The target was a DUF3870 domain-containing protein from Clostridia: MAPTSENQEETLLITGYAKLPSTITAYRLYEVVAIAVEVNPRDGKIVDVDCTLATSVARKIVREIAWGYKLSDGIEELVQRIERRYWGSARKAIIMAFKVIYEKFVAYKQGRSFEQTEKK

The starting binder was a nanobody, numbered sequentially along its chain: EVQLVESGGGVVQPGGSLRLSCAASGFTLGLHSSYWYRQAAGIERELIASIFADGGTRYVDSVKGRFTISRDNSENTMYLQMNSLRAEDTGLYYCATSLFEGGRFFYVWGQGTLVTVSS

The predicted pose of the binder on its target:
């Protein structure tokens, strides 16, 4: 039997943000890396990824790394994939953004407060 | 009104090939990311391939090099070409498309088409 008797099943959008450091402190321009993932709400399997990285190559590799990853397995293996394959200056920010996404998914599974905001 | 319908499943010997089709109605398939899943007996439904709106594709390792996902926008249809089939590929194959409507993200699922690989 299919996982649902209906032909439609909601998915979940989770976002994470992290700051990039500026090299000009006096006239600081704050940049963020924003990552959005579409996930299966049951196990957090990432089926699509978008992000604010400047180049299409960077955006493509981040999607490639994360696609198919189950957030229910924890975040450490995804972090290791990023560390191995992403050699750009945004690496730490990307990792932090995914850790935020993971914490939001955990809170969602526990029925905690910001899940209510995400569901409306 | 939105609907996906799979076809092309059947019985095939190991090493054989099948081509699955997923016909969409009620929306334009090529504007969305679409997916093939499979479900073997006693196992959770497994994502095996994606074709994104931008045309990019991804595959799980167990099918990489053997399966090819594609889309024909003029027919509003997605395909899964399965080559070098193995017994472990036996299962119910589903297509899915991610839509955004009514302020919500959701999959539209097909009903599945059965693939049996046996000697």
């Amino acid at each position: 039997m299919a996982p649902t008797s209906e032909n439609q099943e909601e998915t979940l959008l989770i976002t994470g943000y992290a700051k990039l450091p500026s090299t000009i402190t006096a006239y600081r321009l704050y940049e963020v890396v924003a990552i959005a993932v579409e996930v299966n709400p049951r196990d957090g399997k990432i089926v699509d990824v978008d992000c604010t990285l400047a180049t299409s190559v960077a955006r493509k590799i981040v999607r490639e790394i994360a696609w198919g990853y189950k957030l229910s397995d924890g975040i450490e293996e995804l972090v290791q994939r990023i560390e191995r394959r992403y050699w750009g200056s945004a690496r730490k920010a990307i990792i932090m953004a995914f850790k935020v996404i993971y914490e939001k998914f955990v809170a969602y599974k526990q029925g905690r407060s910001f899940e209510q905001t995400e569901k409306k | 009104e939105v609907q996906l319908v799979e076809s092309g499943g059947g019985v095939v010997q190991p090493g054989g090939s099948l081509r699955l089709s997923c016909a969409a109605s009620g929306f334009t398939l090529g504007l969305h990311s679409s997916y093939w899943y499979r479900q073997a007996a006693g196992i959770e439904r497994e994502l095996i391939a994606s074709i994104f709106a931008d045309g990019g594709t991804r595959y799980v390792d167990s099918v990489k090099g053997r399966f090819t996902i594609s889309r024909d926008n003029s027919e509003n249809t997605m395909y899964l070409q399965m080559n070098s089939l193995r017994a472990e590929d036996t299962g119910l194959y589903y297509c899915a498309t991610s839509l955004f409507e009514g302020g919500r993200f959701f999959y539209v699922w097909g009903q599945g088409t059965l693939v049996t690989v046996s000697s």

All structures and changes in binding reported here were computed, and none was measured in the laboratory.

Introducing Tyr59Ile into the binder's CDR2 lowered its predicted affinity for the target. Tyr59 had only grazed target Trp67, yet the isoleucine candidate could not be placed on the target with confidence. So marginal a contact did not explain the loss, although the tyrosine may have supported the nanobody's own structure. The starting design remained the template.

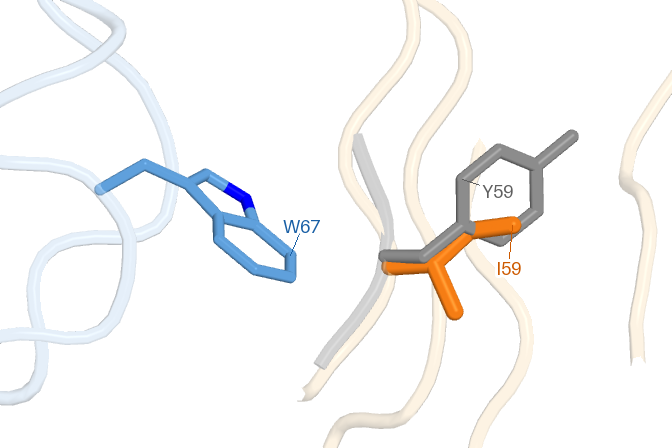
Tyr59Ile beside target Trp67, with the old side chain in gray, the new one in orange and the target residue in blue. Here and below, any dashes link polar atoms that lie close in one sampled model; a bond that most other predictions lack is treated as absent in the text.

For Arg58Asn, in CDR2, the prediction was a large improvement. Arg58 had lain against target Glu64 and Trp67 and formed a salt bridge with the glutamate. Asparagine kept only the Trp67 contact, while a salt bridge appeared between binder Glu44 and target Arg42. A compact, neutral side chain may have fitted beside the tryptophan well enough to outweigh the lost ion pair. This candidate became the template.

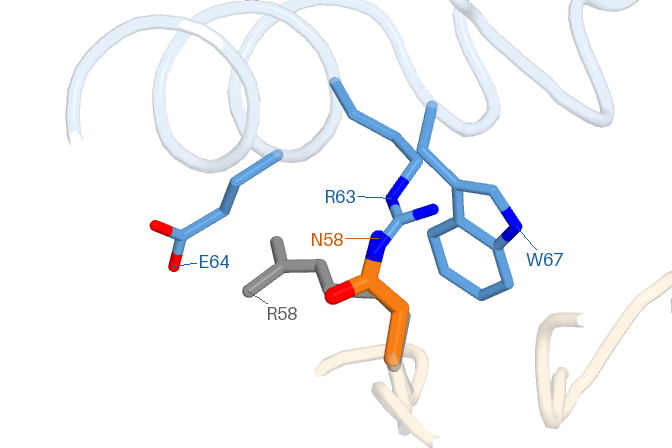
Arg58Asn with target Arg63, Glu64 and Trp67.

With Val108His, in CDR3, predicted binding moved downward. Val108 had been in faint contact with target Asn7 and Gln8, whereas histidine rested against Gln8 and hydrogen-bonded to it. Elsewhere, binder Phe106 gained contact with target Glu10, and binder Trp109 lost its hydrogen bond to target Glu9. Accommodating the ring may have shifted its neighbors at a net cost.

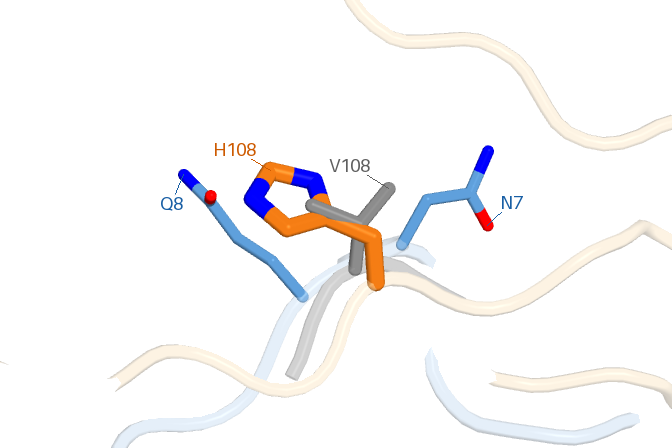
Val108His next to target Asn7 and Gln8.

The verdict on Asn58Thr was that modelled binding held about steady. Threonine, another small polar residue, lay against target Trp67 as asparagine had. Binder Phe105 gained contact with target Thr11, and the salt bridge from binder Glu44 to target Arg42 disappeared, which suggested that this bridge had not been the main source of the earlier gain. The template kept Asn58.

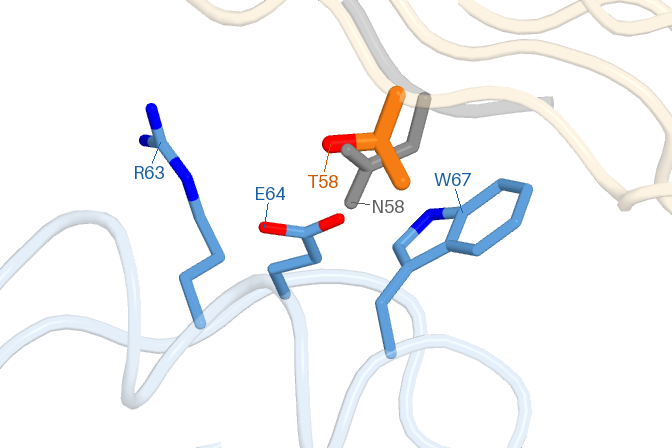
Asn58Thr shown with target Arg63, Glu64 and Trp67.

Within the binder, the Asn58Ala mutation decreased the expected affinity for the target. Alanine still touched target Trp67, so the contacts alone did not account for the decline. Taken together, the variants suggested that position 58 suited a modest polar side chain, with arginine perhaps too long or too charged and alanine too small.

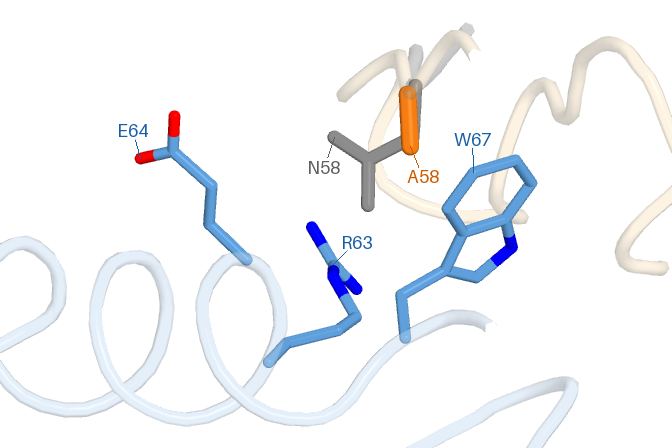
Asn58Ala and the target residues Arg63, Glu64 and Trp67.

Introducing Phe106Arg into CDR3 sharply lowered predicted affinity. The phenylalanine had rested on target Gln8, while arginine lay against target Glu10 instead, without forming a salt bridge despite the opposite charges. A flat aromatic ring probably covered this strand of the target better than a flexible, charged side chain that is costly to remove from water.

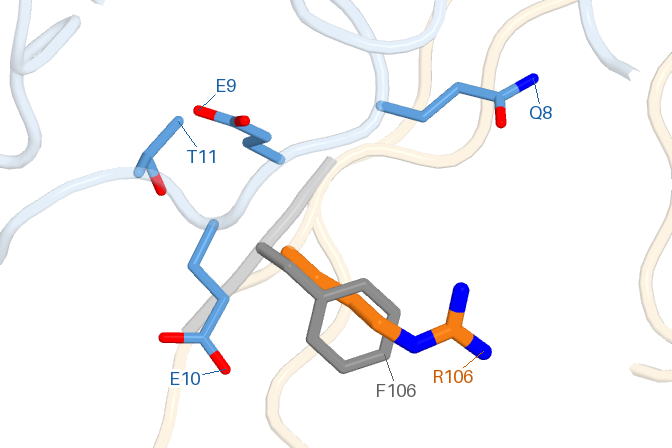
Phe106Arg along target Gln8, Glu9, Glu10 and Thr11.

Ser50Phe, in CDR2, amounted to a major setback for predicted binding. Ser50 had both touched target Trp67 and hydrogen-bonded to it, and the phenylalanine candidate yielded no reliable binding geometry. The mutation removed the hydroxyl and added a large ring where several binder residues already surrounded the tryptophan, so crowding and the lost bond were both plausible causes.

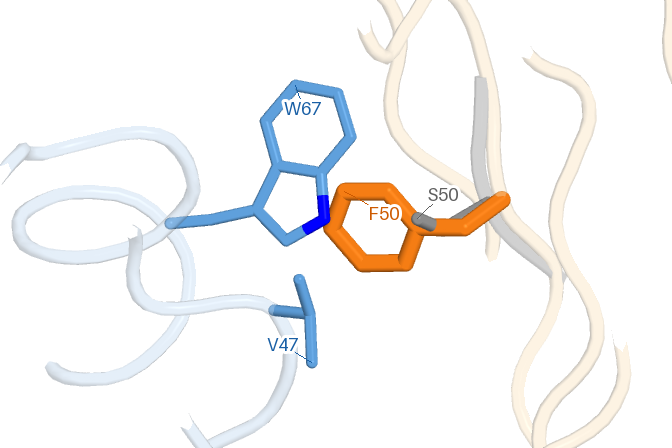
Ser50Phe laid onto the template's pose, with target Val47 and Trp67.

For Val108Glu, computed binding showed no clear movement in either direction. Glutamate replaced valine's glancing contacts with target Asn7 and Gln8 by a hydrogen bond to Gln8. Histidine had also bonded to that residue, and neither candidate improved on valine, so such a bond appeared to offer little net benefit. Val108 was retained.

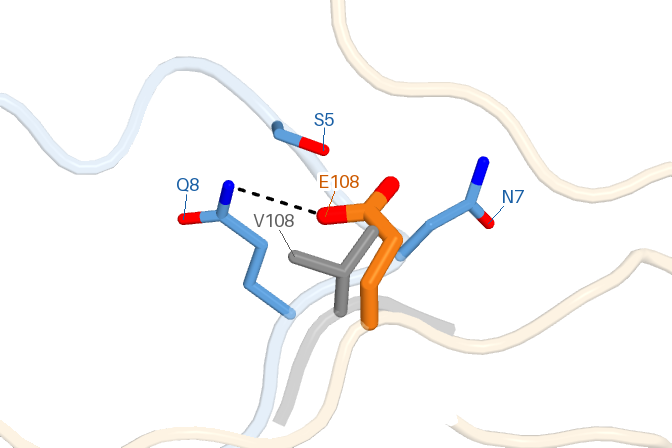
Val108Glu near target Ser5, Asn7 and Gln8.

With Tyr107Asn in CDR3, predicted binding was judged essentially steady. The main-chain hydrogen bond between position 107 and target Glu9 survived, but the tyrosine's contacts with target Thr11 and Val47 were lost. Binder Tyr35 also lost its hydrogen bond to the backbone of target Val47, while binder Trp109 gained contact with target Glu9. The aromatic ring therefore seemed dispensable, perhaps because the backbone pairing did not depend on it. The mutation was not carried forward.

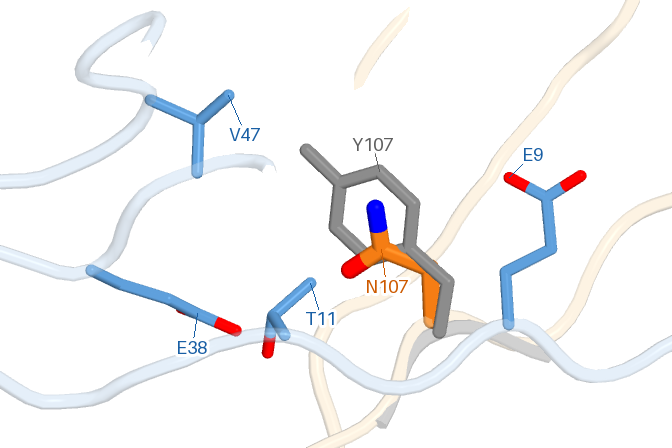
Tyr107Asn among target Glu9, Thr11, Glu38 and Val47.

Within CDR3, the Ser98Tyr mutation greatly decreased modelled affinity. Ser98 had formed a hydrogen bond with target Glu38, and with tyrosine the arrangement of the complex became uncertain. Although tyrosine also carries a hydroxyl, it holds that group much farther from the backbone, and the ring probably could not fit where serine had reached the carboxylate.

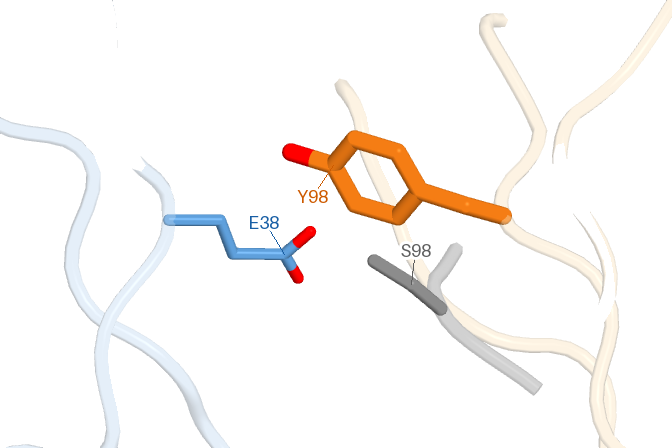
Ser98Tyr with target Glu38.

Introducing Gly56Leu into CDR2 kept predicted affinity at about the level of the template. Glycine had only brushed target Arg63, and leucine lay against target Lys60. There was apparently room for a larger side chain, but the added contact with a flexible lysine brought no evident advantage, and Gly56 was kept.

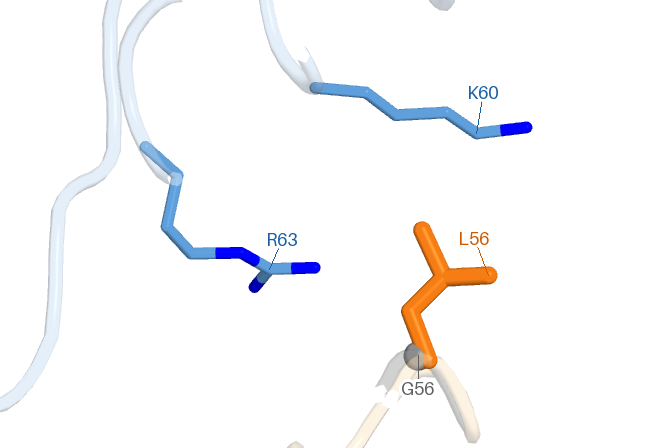
Gly56Leu beside target Lys60 and Arg63.

For Gly56Glu, the computed result was a severe setback. The binder adopted a different pose, in which glycine's light contact with target Arg63 gave way to packing and a salt bridge between the glutamate and target Lys104. That bridge belonged to a rearranged complex and was not an addition to the existing interface. Since leucine had been tolerated, the negative charge was a likelier cause than size.

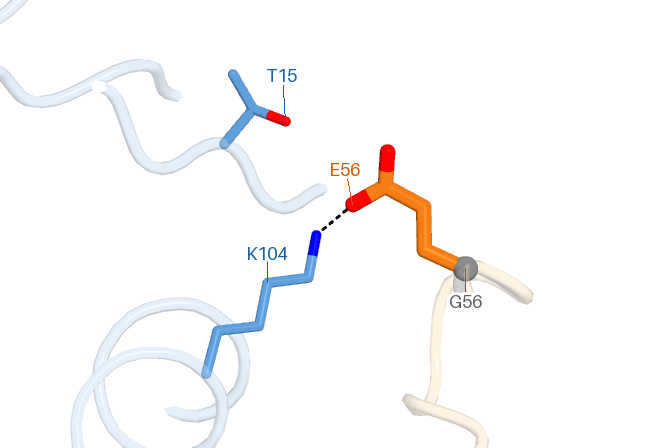
Gly56Glu with target Thr15 and Lys104, the old binder laid onto the new pose.

Ser50Lys sent predicted binding steeply downward. Whereas serine had sat against target Trp67 and hydrogen-bonded to it, the lysine candidate gave no trustworthy model of the complex. Lysine can interact favorably with aromatic rings, but it needs space to do so. The similar outcomes for two residues as different as lysine and phenylalanine pointed to a need for serine's small size, its hydroxyl or both.

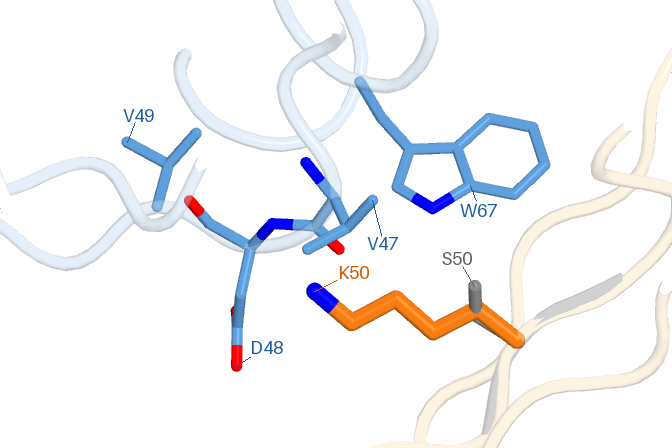
Ser50Lys laid onto the template's pose, with target Val47, Asp48, Val49 and Trp67.

The verdict on Phe52Tyr, in CDR2, was that expected binding worsened greatly. Phe52 had nestled against target Asp48, Arg63 and Trp67, and adding a single hydroxyl left the binder without a dependable placement. The site may have had no room for that group, or may have buried it without a suitable hydrogen-bonding partner.

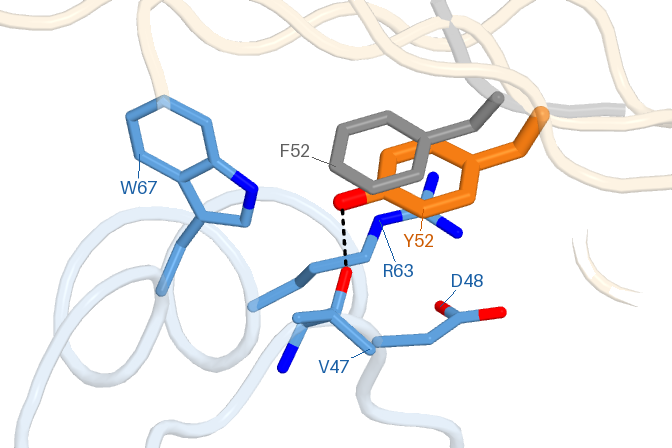
Phe52Tyr amid target Val47, Asp48, Arg63 and Trp67.

At the same binder position, Phe52Ile strongly decreased predicted affinity. This candidate also lacked a credible pose, so none of the phenylalanine's contacts with target Asp48, Arg63 and Trp67 could be confirmed for isoleucine. Hydrophobicity alone seemed insufficient. Read alongside the tyrosine result, the outcome suggested a site matched to a flat, unsubstituted ring.

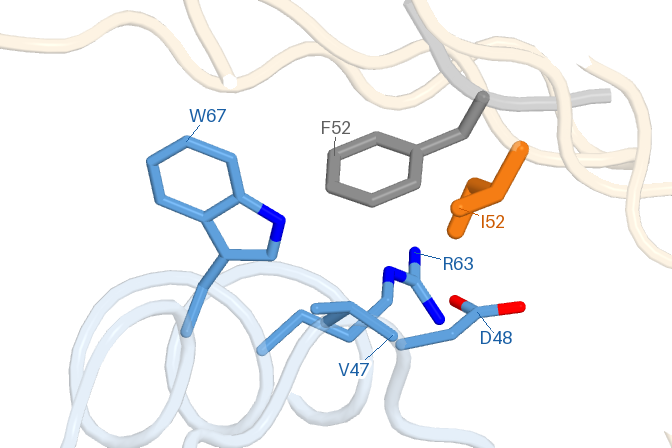
Phe52Ile shown with target Val47, Asp48, Arg63 and Trp67.

Introducing Tyr107Gln into CDR3 raised the binder's predicted affinity. Glutamine preserved the main-chain hydrogen bond to target Glu9 and, unlike asparagine, stayed in contact with target Thr11, though it gave up target Val47. Binder Arg45 gained a salt bridge with target Glu9, and binder Phe106 gained a backbone hydrogen bond to target Thr11. Binder Trp109 exchanged its hydrogen bond to target Glu9 for packing, and binder Tyr35 lost its bond to the backbone of target Val47. Glutamine may have been long enough to reach the target strand yet slim enough to let neighboring residues settle against it. This candidate became the template.

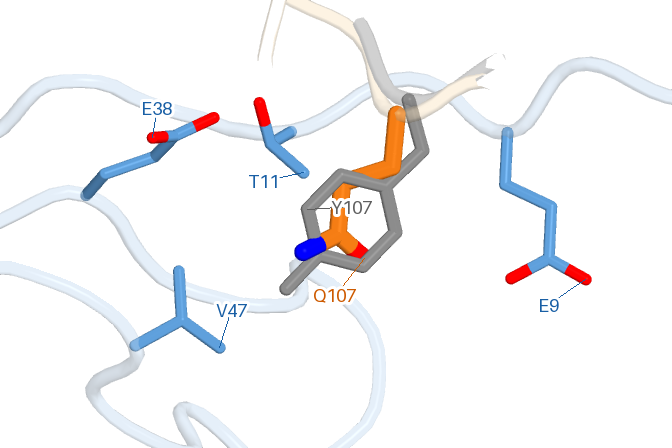
Tyr107Gln with target Glu9, Thr11, Glu38 and Val47.

The best design overall was Arg58Asn+Tyr107Gln, which ranked far above the start in predicted binding and had a confidently modelled interface. Its sequence was: EVQLVESGGGVVQPGGSLRLSCAASGFTLGLHSSYWYRQAAGIERELIASIFADGGTNYVDSVKGRFTISRDNSENTMYLQMNSLRAEDTGLYYCATSLFEGGRFFQVWGQGTLVTVSS

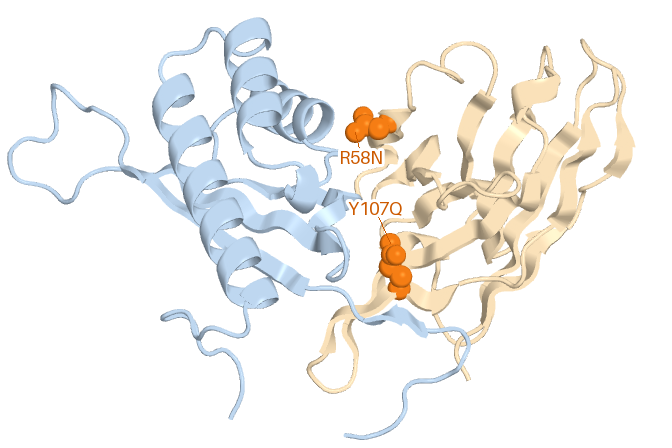
The whole final complex, with the target in pale blue, the binder in pale orange and the side chains introduced by Arg58Asn+Tyr107Gln as orange spheres.

The predictions favored a binder that engaged two main regions of this target. The first centered on target Trp67, which was surrounded by binder Leu47, Ser50, Phe52, Asn58 and Val60. The preferred side chains were a small hydrogen-bonding serine at 50, a plain phenyl ring at 52 and a compact polar residue, asparagine or threonine, at 58. Nearby, binder Ser33 bonded to target Asp48 and binder Asp54 paired with target Arg63, although neither position was varied.

The second region was the target segment from Asn7 to Thr11, which formed backbone hydrogen bonds with binder Phe105, Gln107 and Trp109, flanked by salt bridges from binder Arg45 to target Glu9 and from binder Arg104 to target Glu10. On this side of the binder, the models favored phenylalanine over arginine at 106, glutamine over tyrosine or asparagine at 107, and a small serine at 98 facing target Glu38.

Leucine at binder position 56 and glutamate at 108 were tolerated without benefit. The predictions argued against large side chains at 50 and 98, tyrosine or isoleucine at 52, glutamate at 56, arginine or alanine at 58, isoleucine at 59 and histidine at 108. Overall, they favored side chains of fitting size and shape, and an added hydrogen bond or salt bridge was not by itself a sign of a better design.